# A nanobody at the histidine-bearing face of a peptidylprolyl isomerase

A histidine sits where a helix gives way to a loop in the target, a peptidylprolyl isomerase from Candidatus Competibacteraceae. Its ring offers a nanobody both hydrogen bonds and a flat surface, beside a largely nonpolar helical face. None of these binders has been made or assayed, and all structures and binding effects are predictions.

Target sequence: MPITVNGVEITAAAIRAEMQHHPAPSREIAEYAAKLALVAKELLLQEANRLGIAGGDGEERIAKLIERELGNSEDKPGQPRAVSQYLAKLLGRATIDGIDLLDADASLAR

Starting nanobody: QVQLQESGGGLVQPGGSLRLSCAASGDTSFINTMGWYRQSPGKQRELVATIIRALSTDHVYSVKGRFTISRENAKNAWYLQMNSLKPEDTGVYYCHATSIFGYESWGQGTQVTVSS

Co-folded model of the target and the binder:
């Protein structure tokens, strides 16, 4: 099943390319980590586009977005909690298909 | 770029415990996974435990039930609690992080030696 974020597909090729950066106890866990990273990136890119943030590549535009939206927050942009909370806000407004965002409580073999 | 520094390694007797710490600095805003790996002499580096940040929540995976990974919410730091240590746990332990942009960072490693 293809993953879509507000109708934009995250391709199998993108997932495979991203997996090499997510070593994990199994291929399934690495794939899940890659999918989550790409969903997060796409949510941030779409928000940058919605707010008219232009210039540079996608990573640069995301950095500008975070500075604009979180630069003066009590949780500074370098704090993982601030970015995670911002992503949760974007997730709450998004339509995401093809991935189970809540299936992650399994412990791996001991 | 993210810089990682391990601490807490050392010599411990079988059955003992150690707690390893990893401190992250630099561009930590987009870290997507946080983990611990180990390398025994003559062997390949292997995953020990990882935390996968799922947008608003964390997914925690550990290869051995004797080892627990955790992170400190207010700091860019994560930890490996190692209990009931065995001689085969001897090796160099590395912390590791990835970003949503595909960048990886590794620490320099900390030696853990489990010997009677």
């Amino acid at each position: 099943m293809p993953i879509t974020v507000n109708g934009v597909e995250i391709t199998a090729a993108a997932i495979r390319a991203e997996m090499q950066h997510h070593p994990a106890p199994s291929r399934e866990i690495a794939e899940y980590a890659a999918k989550l990273a790409l969903v997060a990136k796409e949510l941030l890119l779409q928000e940058a586009n919605r707010l008219g943030i232009a210039g540079g590549d996608g990573e640069e535009r995301i950095a500008k977005l975070i500075e604009r939206e979180l630069g003066n927050s009590e949780d500074k942009p370098g704090q993982p909690r601030a970015v995670s909370q911002y992503l949760a806000k974007l997730l709450g407004r998004a339509t995401i298909d093809g991935i189970d965002l809540l299936d992650a409580d399994a412990s791996l073999a001991r | 770029q993210v810089q990682l520094q391990e601490s807490g390694g050392g010599l411990v007797q079988p059955g003992g415990s150690l707690r390893l710490s990893c401190a992250a600095s630099g561009d930590t805003s987009f870290i997507n996974t946080m983990g611990w790996y180990r390398q025994s002499p003559g062997k390949q580096r292997e995953l020990v435990a990882t935390i996968i940040r799922a947008l608003s929540t964390d997914h925690v995976y550990s290869v051995k039930g004797r080892f627990t990974i955790s992170r400190e919410n207010a700091k860019n730091a994560w930890y490996l609690q190692m209990n009931s240590l065995k001689p085969e746990d001897t090796g160099v332990y590395y912390c590791h992080a990835t970003s949503i942009f595909g960048y990886e960072s590794w620490g320099q490693g900390t030696q853990v030696t489990v010997s009677s």

Numbering runs sequentially along each chain, not by an antibody scheme. Each round alters the best design so far and is judged against it. CDR1, CDR2 and CDR3 are the nanobody's binding loops.

## Round 1: T98Q

Thr98, in CDR3, grazes the target's His21, the histidine at the helix end, and its neighbour His22. With glutamine here, predicted affinity falls sharply. No reliable binding pose emerges, perhaps because the longer side chain lacks room.

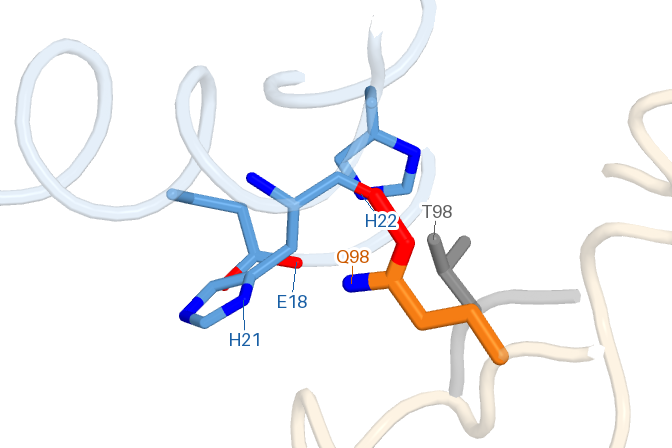
T98Q beside target Glu18, His21 and His22, with the old side chain gray, the new one orange and target residues blue. The close-ups each come from a single predicted structure, whose polar contacts are dashed; the discussion ignores those that don't recur across predictions.

## Round 2: S29T and I100Y

Ser29 of CDR1 hydrogen-bonds to the backbone of target Gly78, while Ile100 of CDR3 rests against target Ala37 and Lys41. The double substitution comes out far behind in the prediction. Its placement is uncertain; tyrosine may be too bulky, but the two effects cannot be separated.

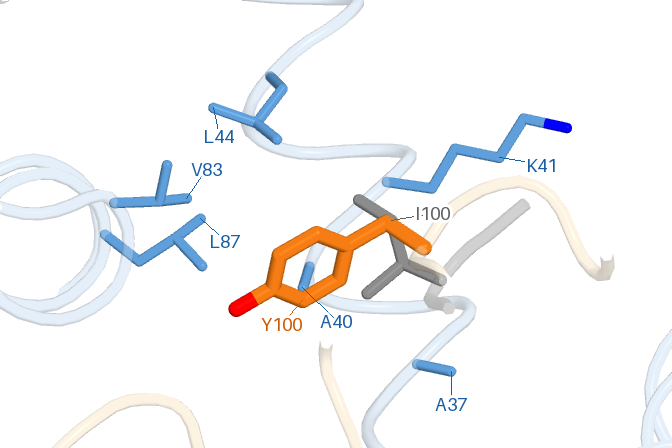
I100Y among target Ala37, Ala40, Lys41 and Leu44.

## Round 3: I52R and F101I

Ile52 of CDR2 covers target Ala33, and Phe101 of CDR3 lies against target Lys41, Glu59 and Ile62. When both change, computed binding goes down steeply. The model settles on no dependable complex. A charge at a nonpolar contact could be responsible, as could the loss of the ring.

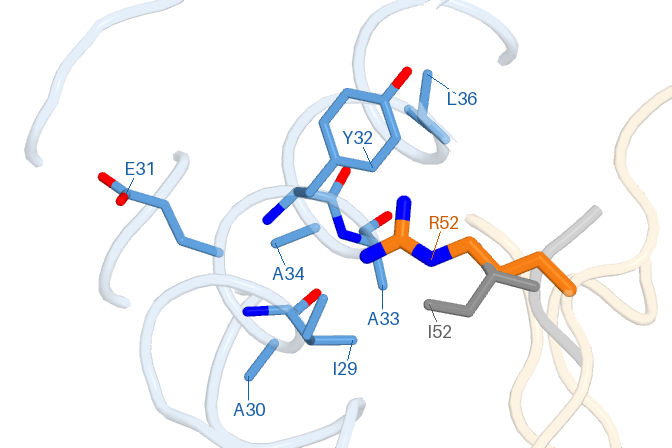
I52R, laid onto the earlier design's pose, near target Tyr32, Ala33 and Leu36.

## Round 4: F101H

The binder's Phe101 now changes alone, offering a different ring to target Lys41, Glu59 and Ile62. Predicted affinity decreases greatly, and no trustworthy contacts can be assigned. Histidine is smaller and more polar, which suggests that this spot needs a broad hydrophobic face.

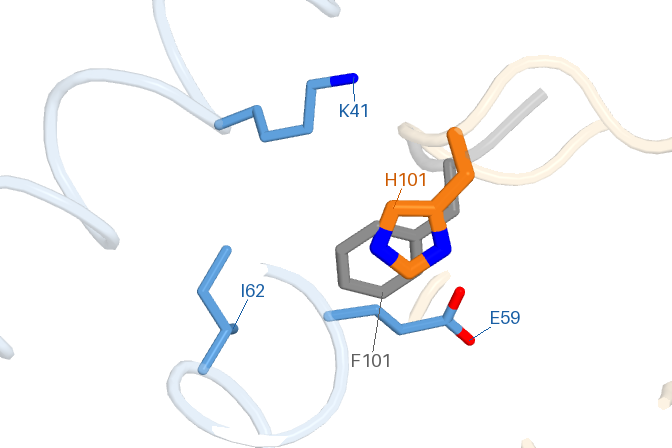
F101H, superposed on the earlier design's pose, with target Lys41, Glu59 and Ile62.

## Round 5: I100F

Phenylalanine replaces the binder's Ile100, which meets target Ala37 and Lys41. The variant comes out behind in the prediction, and its pose is unresolved. A compact aliphatic group may fit this helix better than a ring.

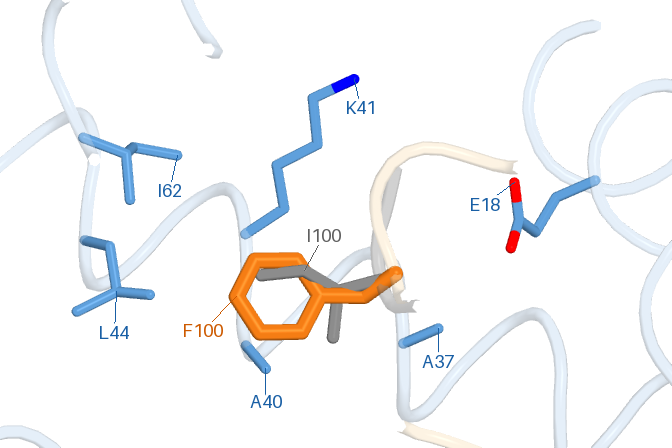
I100F near target Ala37, Ala40, Lys41 and Ile62.

## Round 6: G102S

Gly102 of CDR3 hydrogen-bonds to target His21 through its backbone. With serine, predicted affinity rises. Ser102 retains that bond, leans on His21 and adds a hydrogen bond to target Glu18. A hydroxyl is a good partner for a carboxylate and takes little space, which probably explains the gain. G102S is carried forward.

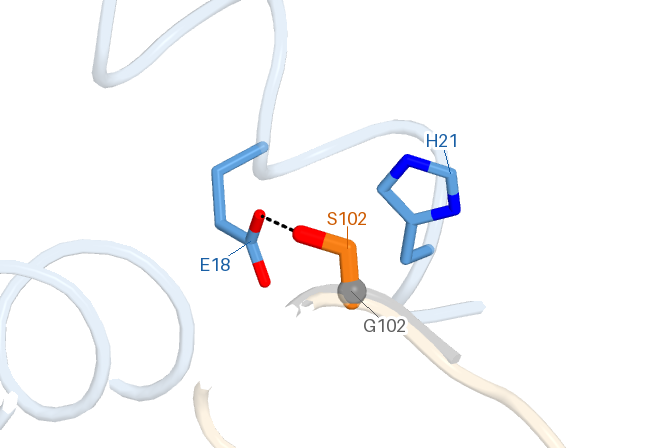
G102S with target Glu18 and His21.

## Round 7: R53M

Arg53 of CDR2 only brushes target Leu36 and Pro80. Computed binding goes up with methionine, and R53M is kept.

Met53 has no lasting target contact, so its own interactions do not explain the result. Elsewhere, the binder's Asn32 and Thr33 engage target His22, and its Tyr61 reaches target Pro25. Some contacts lapse, including the backbone bond from binder Ser102 to target His21. The benefit may be indirect.

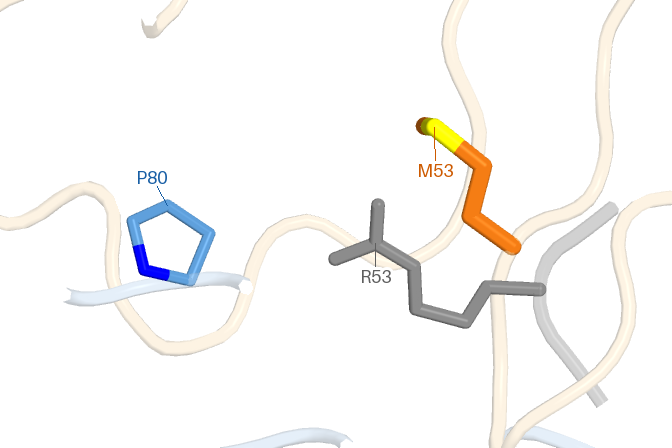
R53M near target Pro80.

## Round 8: T33N

Thr33 of CDR1 hydrogen-bonds to target His22 and touches Pro23. On substitution with asparagine, predicted affinity falls. The bond survives, but the proline contact goes, and binder Asn32 parts from His22. Threonine's methyl group may supply a close fit that an amide cannot.

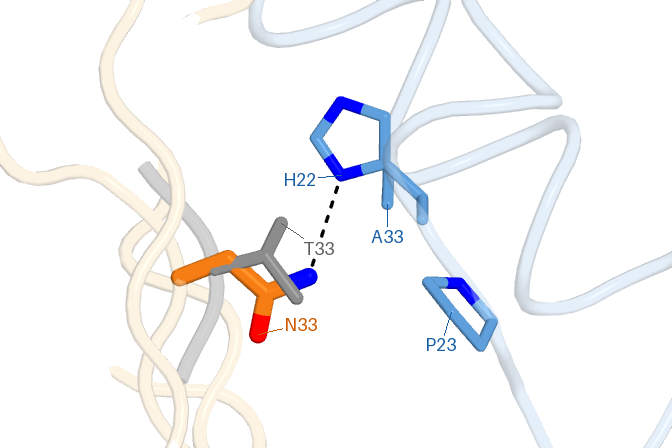
T33N beside target His22, Pro23 and Ala33.

## Round 9: F30V

Phe30 of CDR1 spans a hydrophobic patch formed by target Leu44, Ile62 and Ile66. Valine comes out behind in the prediction. It merely skims Ile66 and is probably too short to cover the patch.

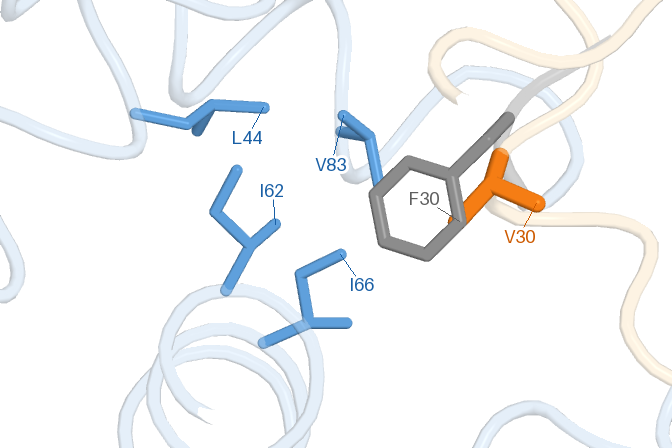
F30V facing target Leu44, Ile62, Ile66 and Val83.

## Round 10: L55V and S102Y

Leu55 of CDR2 nestles among target Leu36, Val39, Ala40 and Leu101, its backbone hydrogen-bonded to target Ser84. Binder Ser102 engages target Glu18 and His21. With both replaced, predicted affinity decreases sharply.

Val55 reaches only target Leu91, and Tyr102 keeps His21 but loses the Glu18 bond. A poorly filled pocket and the missing bond could each contribute.

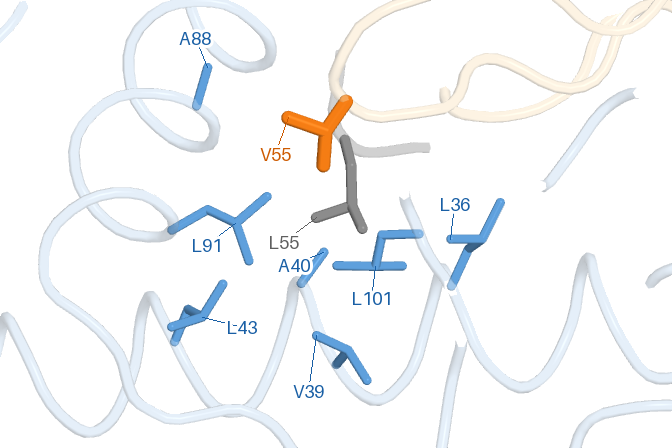
L55V among target Leu36, Val39, Ala40, Leu91 and Leu101.

## Round 11: L55M and S102F

The same binder residues change, Leu55 in its nonpolar pocket and Ser102 beside target Glu18 and His21. Computed binding goes down. Met55 touches target Ala40, Leu87 and Leu101, while Phe102 spreads over target Glu18, His21, Ala37 and Leu38. The added surface may not repay the lost hydrogen bonds, though neither substitution is isolated.

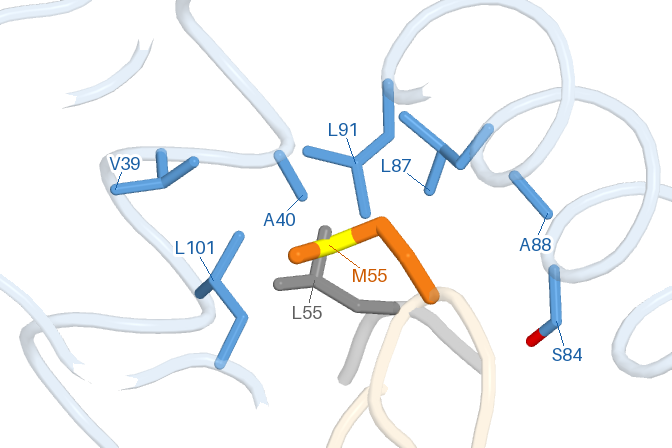
L55M near target Ala40, Ser84, Leu87 and Leu101.

## Round 12: F30M

Methionine takes the place of binder Phe30, which lies over target Leu44, Ile62 and Ile66. Predicted affinity falls. Met30 holds Ile66 and finds target Val83 but gives up Leu44 and Ile62. A flexible chain seems a poorer cover here than a rigid ring.

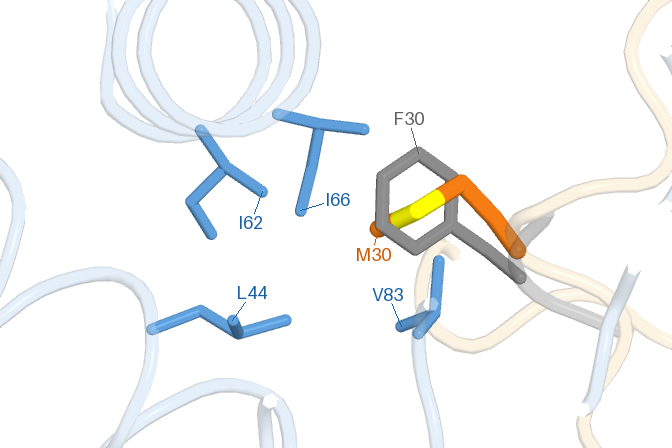
F30M with target Leu44, Ile62, Ile66 and Val83.

## Round 13: A54G

Ala54 of CDR2 sits against target Leu36. Glycine comes out ahead in the prediction, so A54G joins the best design so far.

Gly54 makes only glancing contact with target Ala40 and Leu87. Binder Asn32 gains a hydrogen bond to the backbone of target Ala33, while binder Leu55 loses its bond to target Ser84. Glycine's small size and backbone freedom may let the loops settle more favorably.

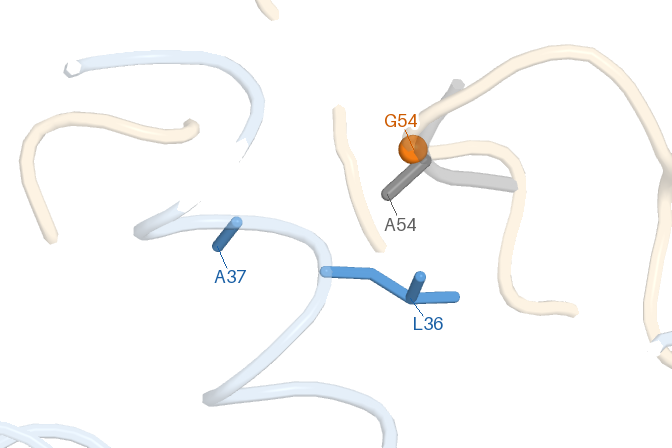
A54G beside target Leu36 and Ala37.

## Round 14: F30Y and Y103H

Binder Phe30 now contacts target Leu44, Ile62, Ala63 and Ile66, and Tyr103 of CDR3 both touches and hydrogen-bonds to target Glu59. Predicted affinity increases with the pair, and both substitutions are retained.

Tyr30 covers target Ile62, Ile66 and Val83, and His103 preserves the Glu59 bond. Binder Ser29 and Ile100 pick up target Val83 and Ala40, respectively, as contacts with the target's loop from Gly78 to Pro80 fade. Closer seating on the helices may be the advantage, but neither substitution can claim it alone.

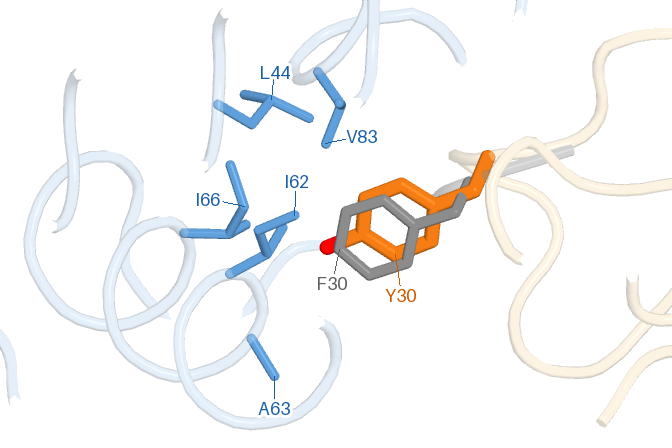
F30Y against target Leu44, Ile62, Ala63, Ile66 and Val83.

## Round 15: E104H

Glu104 of CDR3 lies alongside target His21 and hydrogen-bonds to it. With histidine, computed binding goes down. Both interactions persist, so the contacts leave the result unexplained. A carboxylate may simply be the stronger partner for His21.

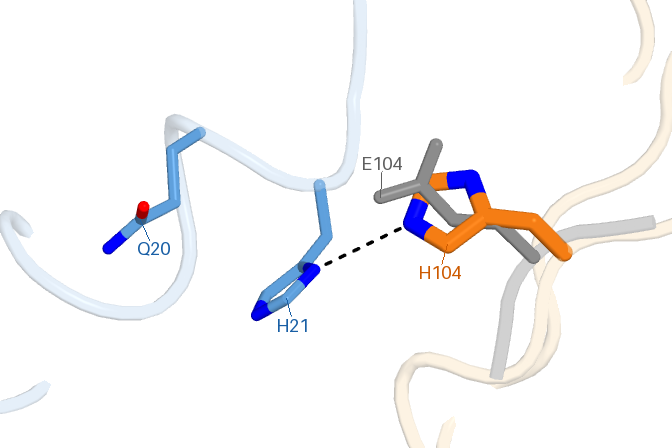
E104H beside target Gln20 and His21.

## Round 16: Y30R and T57V

Binder Tyr30 covers target Ile62, Ile66 and Val83, whereas Thr57 of CDR2 has no consistent partner. The pair comes out far behind in the prediction.

Arg30 touches target Ala63 and Ile66, Val57 just reaches target Leu101, and binder Asn32 and Thr33 lose their hold on target His22. A charge on the hydrophobic patch is a plausible cause, although T57V may share responsibility.

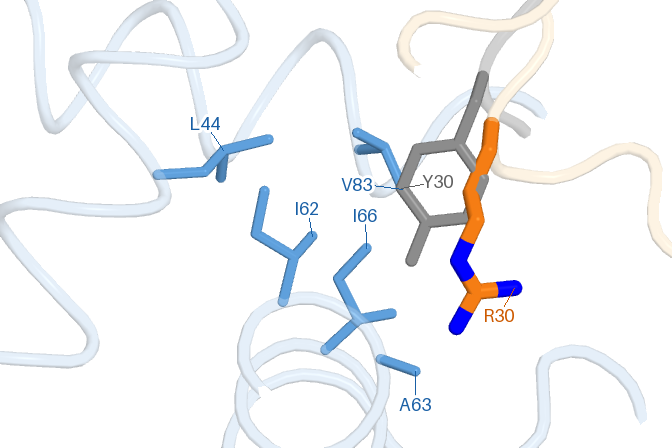
Y30R near target Ile62, Ala63, Ile66 and Val83.

## Round 17: S102N

Asparagine replaces binder Ser102, which bonds to target Glu18 and rests on His21. Predicted affinity falls steeply. Asn102 keeps both contacts, yet binder Asn32 disengages from target His22, Ala33 and Ala37. Accommodating the larger side chain may displace CDR1, a cost that the local contacts would conceal.

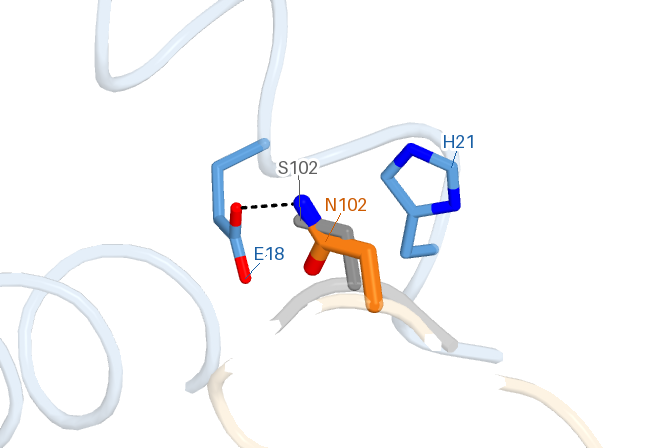
S102N with target Glu18 and His21.

## Round 18: L55F and I100E

Binder Leu55 contacts target Val39, Ala40 and Leu101, and binder Ile100 contacts target Ala37, Ala40 and Lys41. After both substitutions, computed binding goes down by a wide margin.

Phe55 extends to target Leu36, Leu43, Leu87 and Leu91 as well. Glu100, however, leaves isoleucine's site and only grazes target Ile66, and binder Tyr30 loses target Ile62 and Ile66. The cost of burying a carboxylate may outweigh the wider packing, though the separate effect of L55F is unknown.

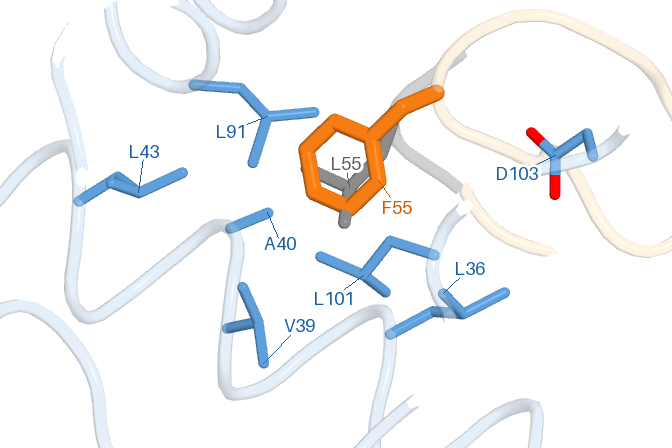
L55F among target Leu36, Val39, Ala40, Leu43, Leu91 and Leu101.

## The resulting design

The best design overall comes from round 14 and carries F30Y, R53M, A54G, G102S and Y103H. It comes out far ahead of the start in the prediction, with a confidently modelled interface. Like charges remain close, with binder Asp27 near target Glu59 and binder Arg71 near target Arg81; no round probes their effect.

Final sequence: QVQLQESGGGLVQPGGSLRLSCAASGDTSYINTMGWYRQSPGKQRELVATIIMGLSTDHVYSVKGRFTISRENAKNAWYLQMNSLKPEDTGVYYCHATSIFSHESWGQGTQVTVSS

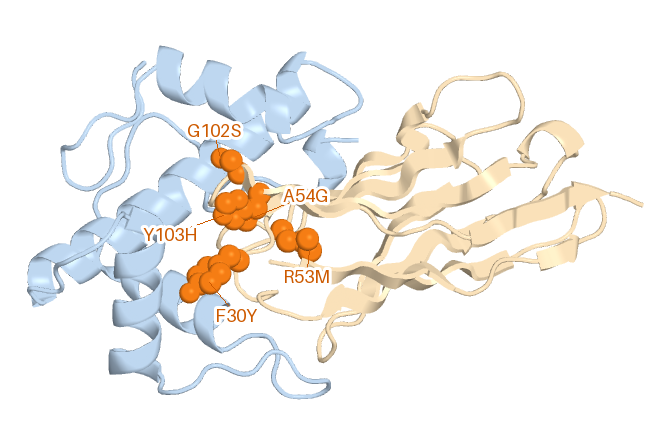
The whole final complex, with the target pale blue, the binder pale orange and side chains that differ from the start as orange spheres.

## What this target wants from a binder

Around target Glu18, His21 and His22, the predictions favor closely fitted polar groups: threonine at binder positions 33 and 98, serine at 102 and glutamate at 104. Binder Asn32 also loses contacts in several variants with lower predicted affinity, so its seating seems worth preserving.

On the helical face, they favor an aromatic ring at binder position 30, isoleucine at 100 and phenylalanine at 101. Leucine at 55 and histidine at 103 are supported only by paired substitutions. Methionine at 53 and glycine at 54 are favored despite little direct contact. The framework's Tyr37, Leu47, Tyr61 and Val63 cover the target's loop from Pro23 to Pro25, though they are never varied.

The predictions argue against enlarging binder residues 98, 100 or 102 and against removing the ring at 30. On evidence from paired substitutions, they also discourage charges at 30, 52 and 100. Overall, they favor side chains that fit their own site while leaving the neighbouring loops seated.